Student: The target is a TetR family transcriptional regulator from Bacillales: MYIVRDNFPVQSFASSMSSASKGAPSFHNKFIAFLIEEFKDEMDKVKNKGLSEDVIVKFAANAYVGVLVSWLKEGMPSSPDIMAKELGILLERIV

The starting binder is a nanobody, numbered sequentially along its chain: QVQLVESGGGLVQPGRSLRLSCAASGYNLSTGIAAWYRQAPGKQRELVASIFFDGFINYADSVKGRFTISRDNGKNTVYLQMNSLKPEDTAVYYCNVGVFSYWGQGTQVTVSS

This is the structural model for those sequences.
């Protein structure tokens, strides 16, 4: 059982979006595509009764990035460590 | 199965250089993400450098200008070039890849007179 406990992807995303003058749509979409492939490799099929794998991984990837984008727009009200821990718990429940 | 093997650590004098390597199997670094962390005795593990699938690189402030992360996609390996080493760089250095966090065993770096 894997838990996304380390904040490296969240910290790097925040740094990239903050220092590059963009939440550029191309980086955003590339990150979603990357997450879809990562989630496919870690899919927990027992939790996903009656749902297609494709829908589940797309749901999780878009939600992950959507939460990060919102968090950045709000000025990072919680630390990257806290954000990474909360997203990891959500991913464990969904994927 | 993801496996990471770090190498290149050692004992060096201040001002010297080391190059750490992290060879990955079961994870494709050309389309993936990787980072180096370090942990000194009695301290929390900290992010040192990271590299994303599109080439975005980030560094901790304490290592900017001295350390360089890179990758060789042909060898599926990520590197940390560590120049101008200081005693405060003494730590176990860990490679980490992927969103689900796969860790190597770590390699010791000791900077001492």
């Amino acid at each position: 059982m894997y838990i996304v406990r380390d904040n490296f992807p969240v910290q790097s995303f925040a740094s990239s979006m903050s220092s590059a003058s963009k939440g550029a749509p191309s980086f955003h979409n590339k990150f979603i595509a990357f997450l879809i492939e990562e989630f496919k490799d870690e899919m927990d099929k027992v939790k996903n009764k009656g749902l297609s794998e494709d829908v589940i991984v797309k749901f999780a990837a878009n939600a992950y990035v959507g939460v990060l984008v919102s968090w950045l727009k709000e000025g990072m009200p919680s630390s990257p460590d806290i954000m990474a821990k909360e997203l990891g718990i959500l991913l464990e429940r969904i994927v | 199965q993801v496996q990471l093997v770090e190498s290149g650590g050692g004992l060096v004098q201040p001002g010297r250089s080391l190059r750490l390597s992290c060879a990955a199997s079961g994870y494709n670094l050309s389309t993936g993400i990787a980072a180096w962390y370090r942990q000194a005795p009695g301290k929390q593990r900290e992010l040192v450098a990271s590299i994303f699938f599109d080439g975005f690189i980030n560094y901790a402030d304490s290592v900017k200008g001295r350390f360089t992360i890179s990758r060789d996609n042909g060898k599926n390996t990520v590197y940390l070039q560590m120049n101008s080493l200081k005693p405060e760089d003494t730590a176990v250095y860990y490679c980490n890849v992927g969103v689900f966090s796969y860790w190597g065993q770590g390699t010791q770096v000791t900077v001492s007179s």

Tutor: Every structure here, and every verdict on binding, is computed rather than measured.

Student: The first step is N96->L + G98->K in the binder's CDR3. N96 grazes target D6 and F8, and G98 grazes target F8, P9 and E38. Is it worth making?

Tutor: Probably, yes. A gain in binding is predicted, and both replacements enter the running best. L96 rests against target F8, while K98 forms salt bridges with target D41 and E42. Covering an aromatic ring and pairing with an acidic patch may both help.

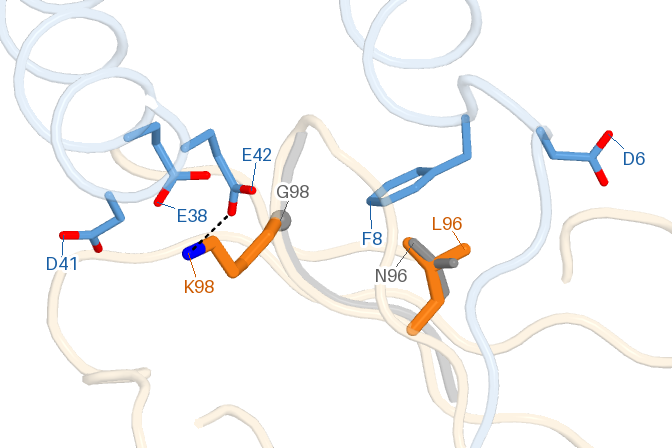
G98->K and N96->L, with old side chains gray, new ones orange, and target D6, F8, E38, D41 and E42 blue. Here and below, any dashes link polar atoms that lie close in one sampled model; the discussion ignores those that don't recur across predictions.

Student: Binder Y27 lies against target E38 and hydrogen-bonds to it, and S50 touches target F8. Does binding get worse or better with Y27->W + S50->R?

Tutor: Much worse, most likely, and no reliable pose is predicted. Tryptophan lacks the tyrosine hydroxyl, and arginine may crowd target F8, but either could be responsible.

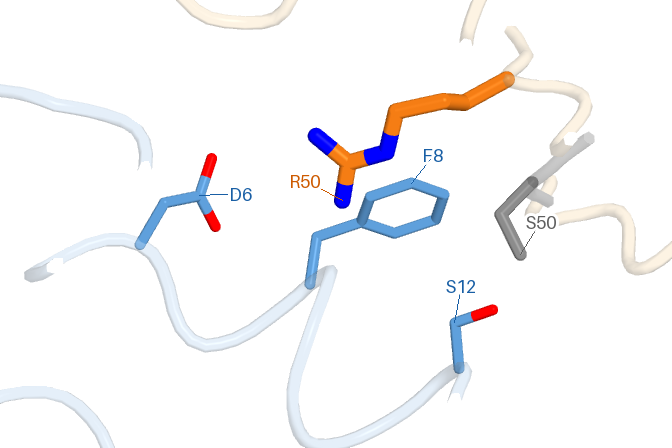
S50->R with target D6, F8 and S12.

Student: Binder I33 contacts target F8, P9 and F34, while N58 brushes target S15. How does I33->M + N58->Q affect the favourability of binding?

Tutor: It is predicted to go down. M33 keeps the same partners and Q58 hydrogen-bonds to target S15, but binder V99 loses its packing against target F34 and E38. That loss may outweigh the new bond.

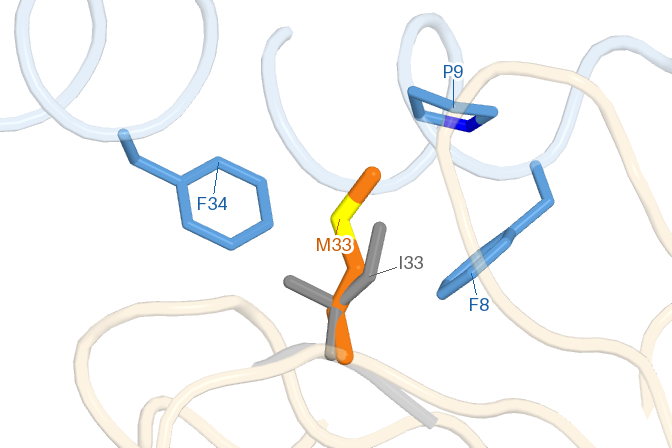
I33->M with target F8, P9 and F34.

Student: With binder S50 against target F8 and N58 just reaching target S15, does S50->I + N58->H give stronger binding than the running best?

Tutor: No, predicted binding weakens greatly. The binder adopts a different pose, with I50 on target F13, and H58 touching target F27 and hydrogen-bonding to S16. The larger side chains may not fit the earlier arrangement.

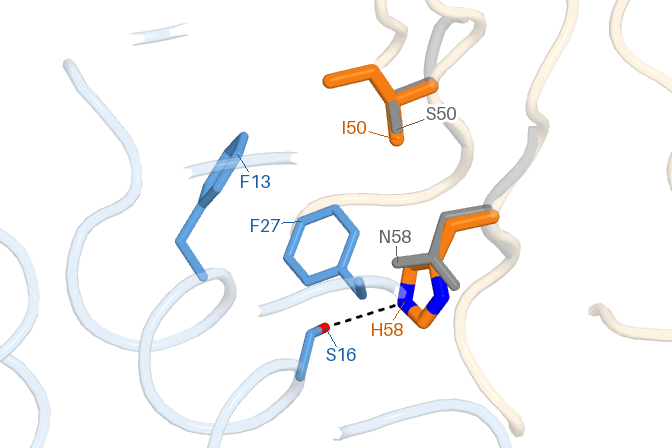
N58->H and S50->I with target F13, S16 and F27, the old binder overlaid on the new pose.

Student: F52, in the binder's CDR2, contacts target P9, S12 and F13. Is binding increased, decreased or unchanged by F52->L?

Tutor: Increased, by prediction, so L52 joins the running best. It nestles among target F8, S12 and F13, and binder V99 gains contact with target F39 and Y64. A smaller hydrophobic side chain may let the binder settle more snugly.

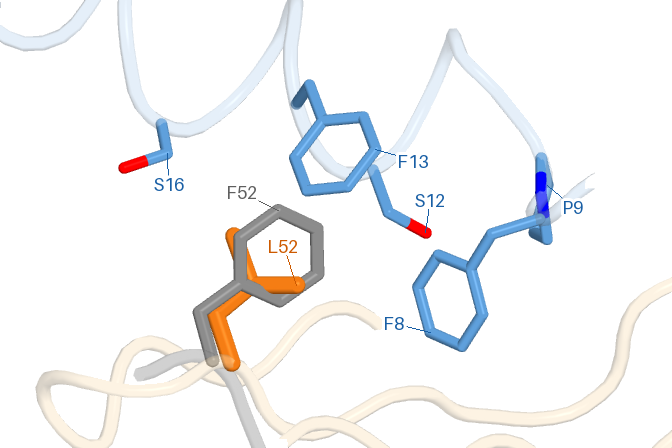
F52->L with target F8, P9, S12 and F13.

Student: Binder F56 lies on target S15, S16 and S19. S101 touches target N7 and hydrogen-bonds to the backbone of target D6 and F8. True or false: F56->D + S101->G costs some binding.

Tutor: False; a gain is predicted, and both are carried forward. D56 hydrogen-bonds to target S16, while G101 only skims target R5, D6 and N7. Aspartate plausibly suits the polar serine patch, and glycine may relax the loop, though their effects cannot be separated.

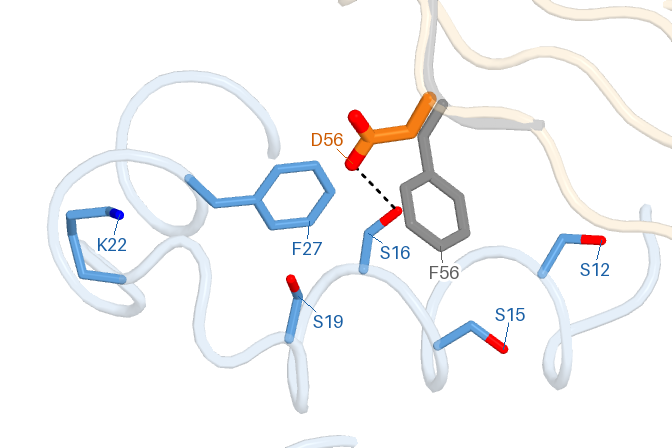
F56->D with target S12, S15, S16 and S19.

Student: Binder D54 now touches target F27, and G101 skims target R5 to N7. Is D54->P + G101->N worthwhile?

Tutor: Probably not; binding is predicted to fall steeply, with no dependable pose. Adding proline and removing glycine both restrict the backbone, which these loops may not tolerate.

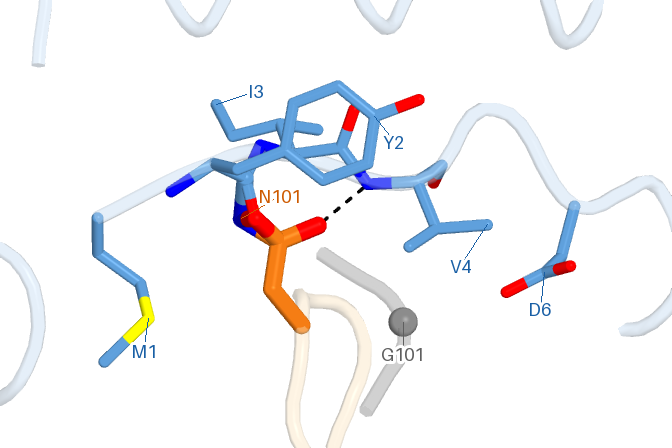
G101->N with target Y2, I3, V4 and D6.

Student: Binder L96 rests on target F8. V99 contacts target F34, E38 and Y64, and its backbone hydrogen-bonds to target F8 and E38. Is binding worse or better with L96->N + V99->A?

Tutor: Far worse, the prediction says. N96 hardly reaches target F8, and A99 loses target Y64 and the backbone bond to F8. Both replacements remove hydrophobic bulk, which probably loosens the fit.

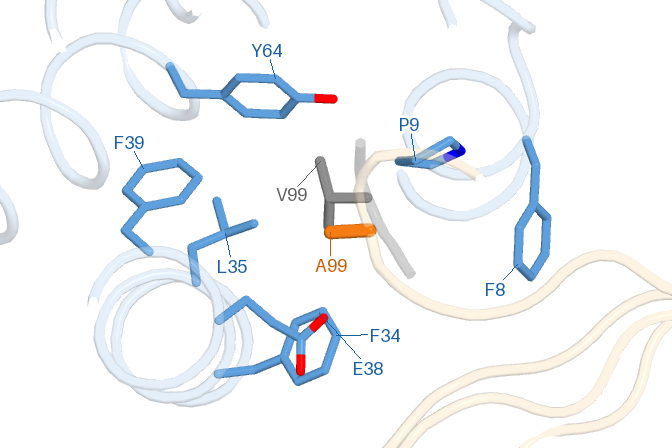
V99->A with target F8, F34, E38 and Y64.

Student: Binder L52 sits among target F8, S12 and F13, and K98 pairs with target D41 and E42. What does reverting them, L52->F + K98->G, do to the favourability of binding?

Tutor: It is expected to drop. F52 touches more residues, including target F27 and F31, but G98 makes no salt bridges. This fits the earlier preference for leucine and suggests, without isolating it, a role for the lysine.

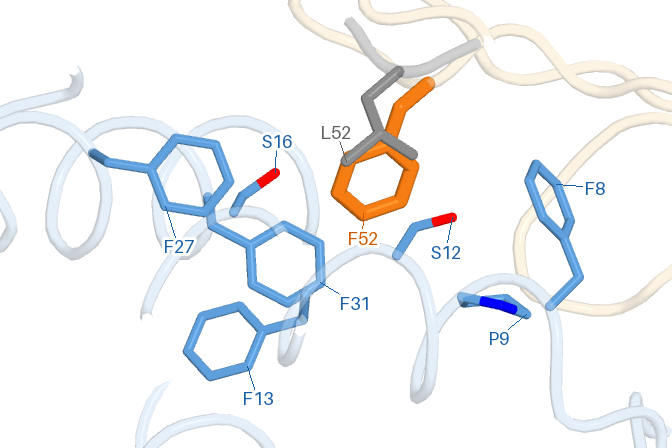
L52->F with target P9, S12, F13, F27 and F31.

Student: Binder L52 and L96 both lean on target F8. Does L52->R + L96->D strengthen binding over the running best?

Tutor: No, modelled binding is much weaker, and no clear pose emerges. Burying charged groups against a phenylalanine is probably costly, since they must shed water.

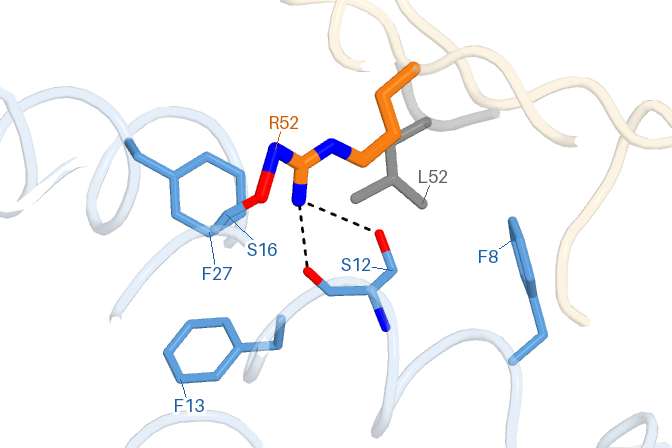
L52->R with target F8, S12 and F13.

Student: Binder Y27 and Y102 lie against target E38 and E42 respectively, each making a hydrogen bond. How would you classify the effect of Y27->R + Y102->L?

Tutor: As a large predicted decrease. R27 forms salt bridges with target E38 and D41, but L102 leaves target E42 for Y2. Binder I33 also loses target F13, and framework residues Y37 and L47 lose target P9. The new charge pairs apparently cannot compensate.

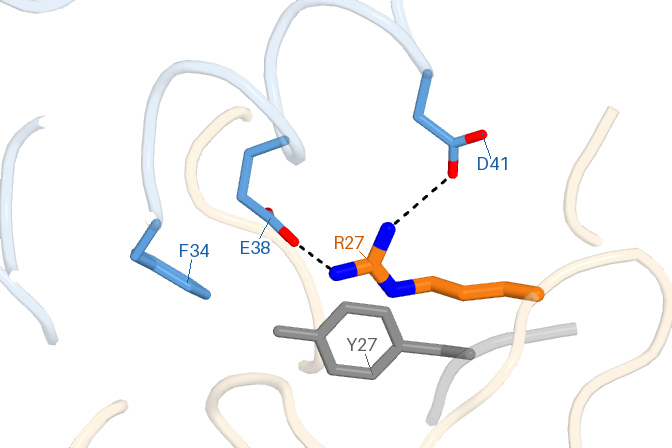
Y27->R with target F34, E38 and D41.

Student: Binder A34 scarcely meets target F8, whereas F53 sits against target F27, K30, F31 and F34. True or false: A34->F + F53->L sacrifices binding.

Tutor: True, a heavy loss is predicted, and the pose is uncertain. Leucine may underfill that aromatic patch, or the new ring at 34 may disturb the nanobody's own packing.

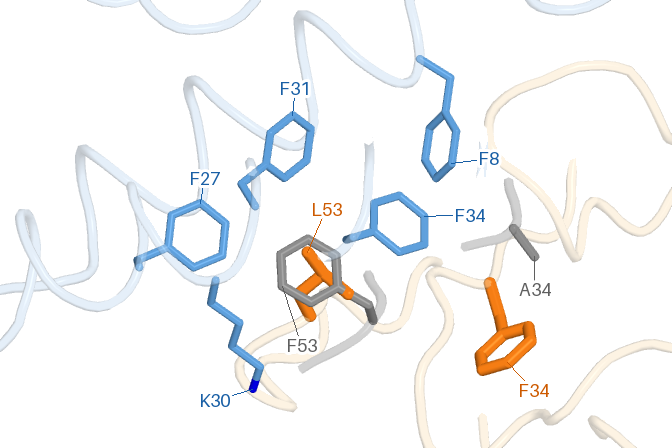
F53->L and A34->F with target F8, F27, K30, F31 and F34.

Student: What about F53->L + Y102->L, replacing the binder's ring on that aromatic patch and its tyrosine on target E42? Worth it?

Tutor: Probably not; predicted binding falls sharply, without a convincing pose. Both steps containing F53->L fare badly, but so do both containing Y102->L, so neither takes the blame alone.

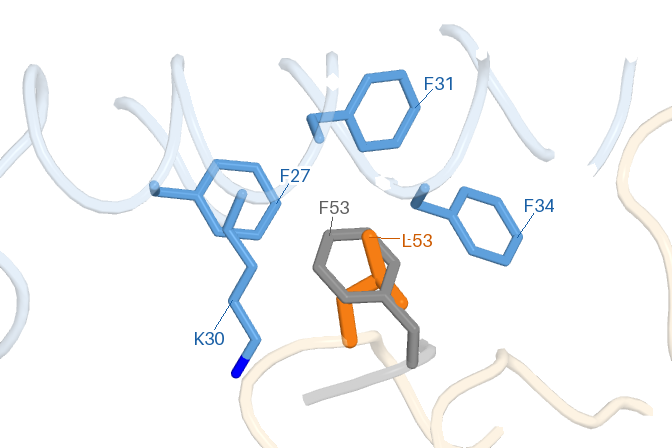
F53->L with target F27, K30, F31 and F34.

Student: Binder K98 bridges target D41 and E42, and V99 touches target F34, E38 and Y64. Does K98->Y + V99->F make binding worse or better?

Tutor: Much worse, according to the prediction. Y98 trades the salt bridges for a hydrogen bond to target E42. F99 reaches further, to target V4, P9 and L91 among others, but the pose shifts. The bulky rings may push the binder out of its seat.

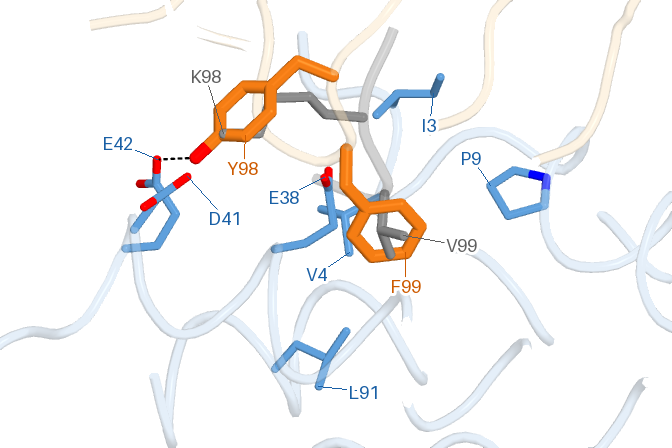
V99->F and K98->Y with target V4, P9, E38, D41, E42 and L91.

Student: In the binder's CDR1, I33 contacts target F8, F13 and F34, and A35 touches target F8. How does the favourability of binding respond to I33->R + A35->L?

Tutor: It is computed to drop a long way, leaving no trustworthy pose. Arginine would put a charge among aromatic rings, and leucine may need more room than alanine leaves.

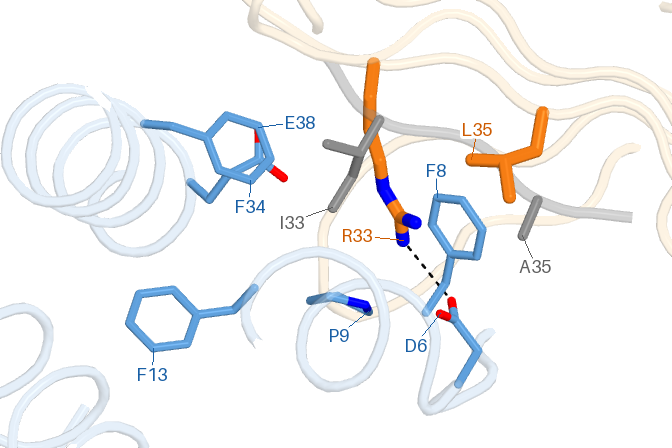
I33->R and A35->L with target F8, P9, F13 and F34.

Student: Binder Y27 bonds to target E38, and F100 spreads over target R5, F39, E42, L91, E92 and V95. Does Y27->E + F100->L bind more strongly than the running best?

Tutor: No, it is predicted to bind far more weakly, in a shifted pose. E27 finds no lasting partner, and L100 keeps only target F39, E42 and V95. Repulsion from target E38 and reduced packing are both plausible causes.

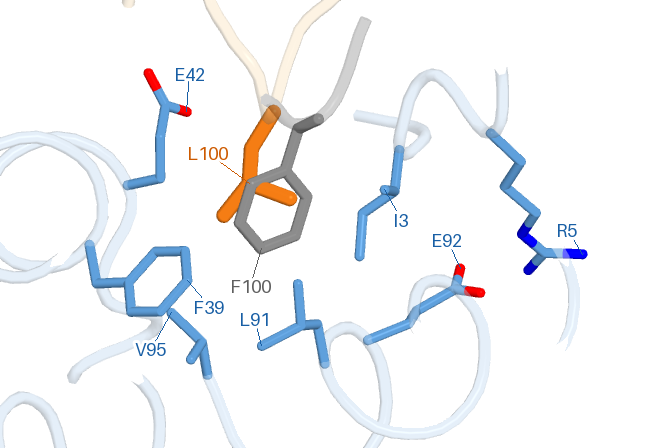
F100->L with target R5, F39, E42, L91, E92 and V95.

Student: Binder G32 grazes target F34, and N58 now hydrogen-bonds to target S15. Is binding increased, decreased or unchanged with G32->E + N58->S?

Tutor: Greatly decreased in the prediction, with no settled pose. Glutamate may not fit beside target F34, and serine may be too short to reach target S15.

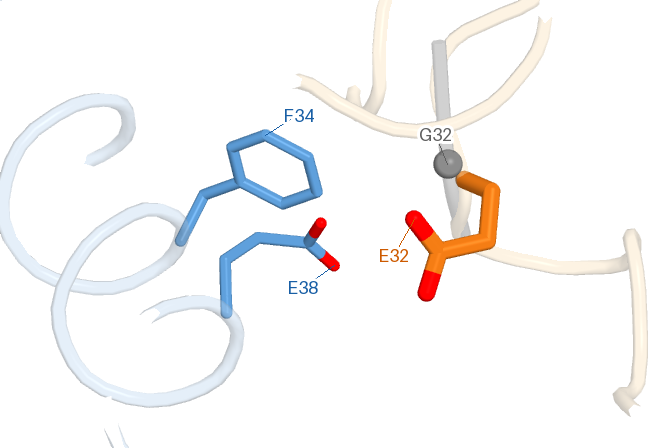
G32->E with target F34 and E38.

Student: True or false: G32->H alone, at that same glancing contact with target F34, costs binding.

Tutor: True, a large loss is predicted, and the binder cannot be placed reliably. So light a contact does not explain this. Position 32 may need glycine's small size or backbone freedom.

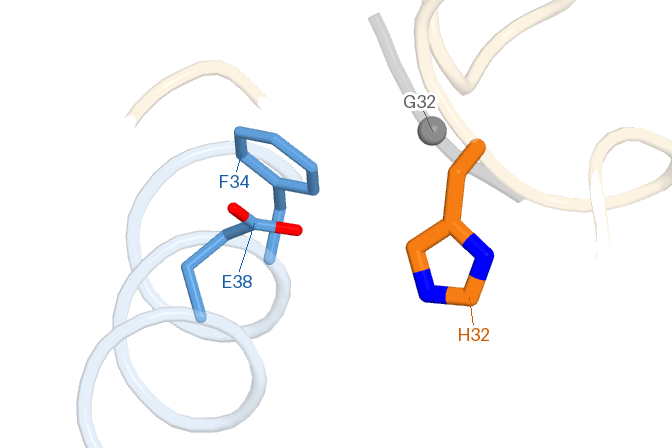
G32->H with target F34 and E38.

Student: Binder Y27 holds target E38, and I33 sits among target F8, F13 and F34. Is Y27->A + I33->Y worth making?

Tutor: Probably not; binding is expected to fall severely, and the pose is unresolved. Alanine cannot make the tyrosine's hydrogen bond, and a ring at 33 may overfill its space.

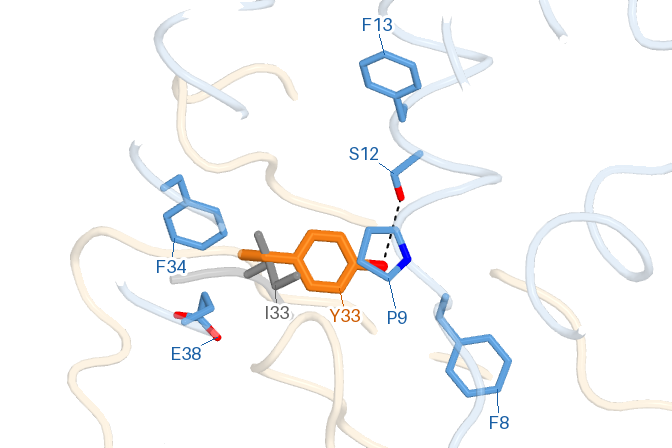
I33->Y with target F8, F13, F34 and E38.

Student: Which design comes out best overall?

Tutor: The one carrying F52->L + F56->D + N96->L + G98->K + S101->G. It has a confidently modelled interface and is predicted to bind far better than the start: QVQLVESGGGLVQPGRSLRLSCAASGYNLSTGIAAWYRQAPGKQRELVASILFDGDINYADSVKGRFTISRDNGKNTVYLQMNSLKPEDTAVYYCLVKVFGYWGQGTQVTVSS

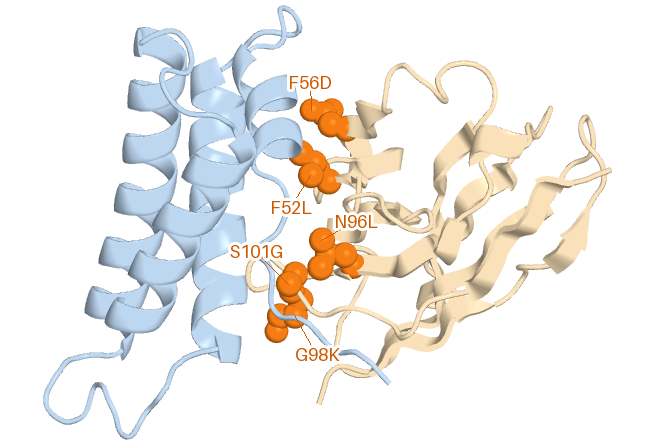
The whole final complex, with the target pale blue, the binder pale orange and side chains that differ from the start as orange spheres.

Student: So what does this target want from a binder?

Tutor: The predictions favor modestly sized hydrophobic side chains around target F8, F13 and F34, supplied by binder I33, A35, L52, L96 and V99. Aromatic rings seem to suit the flanks, with binder F53 on target F27 and F31, and binder F100 on target F39 and L91.

Along the target's acidic E38, D41 and E42, they favor a positive charge at binder 98 and hydrogen-bonding tyrosines at 27 and 102. Short polar side chains, binder D56 and N58, meet the target's serines, and glycine is preferred at 32 and perhaps 101.

Most replacements come in pairs, so only the preferences for L52 and G32 rest on single changes. With that caution, the predictions favor keeping charge and extra bulk out of the hydrophobic centre, leaving the flanking rings intact, and avoiding new contacts that displace the binder.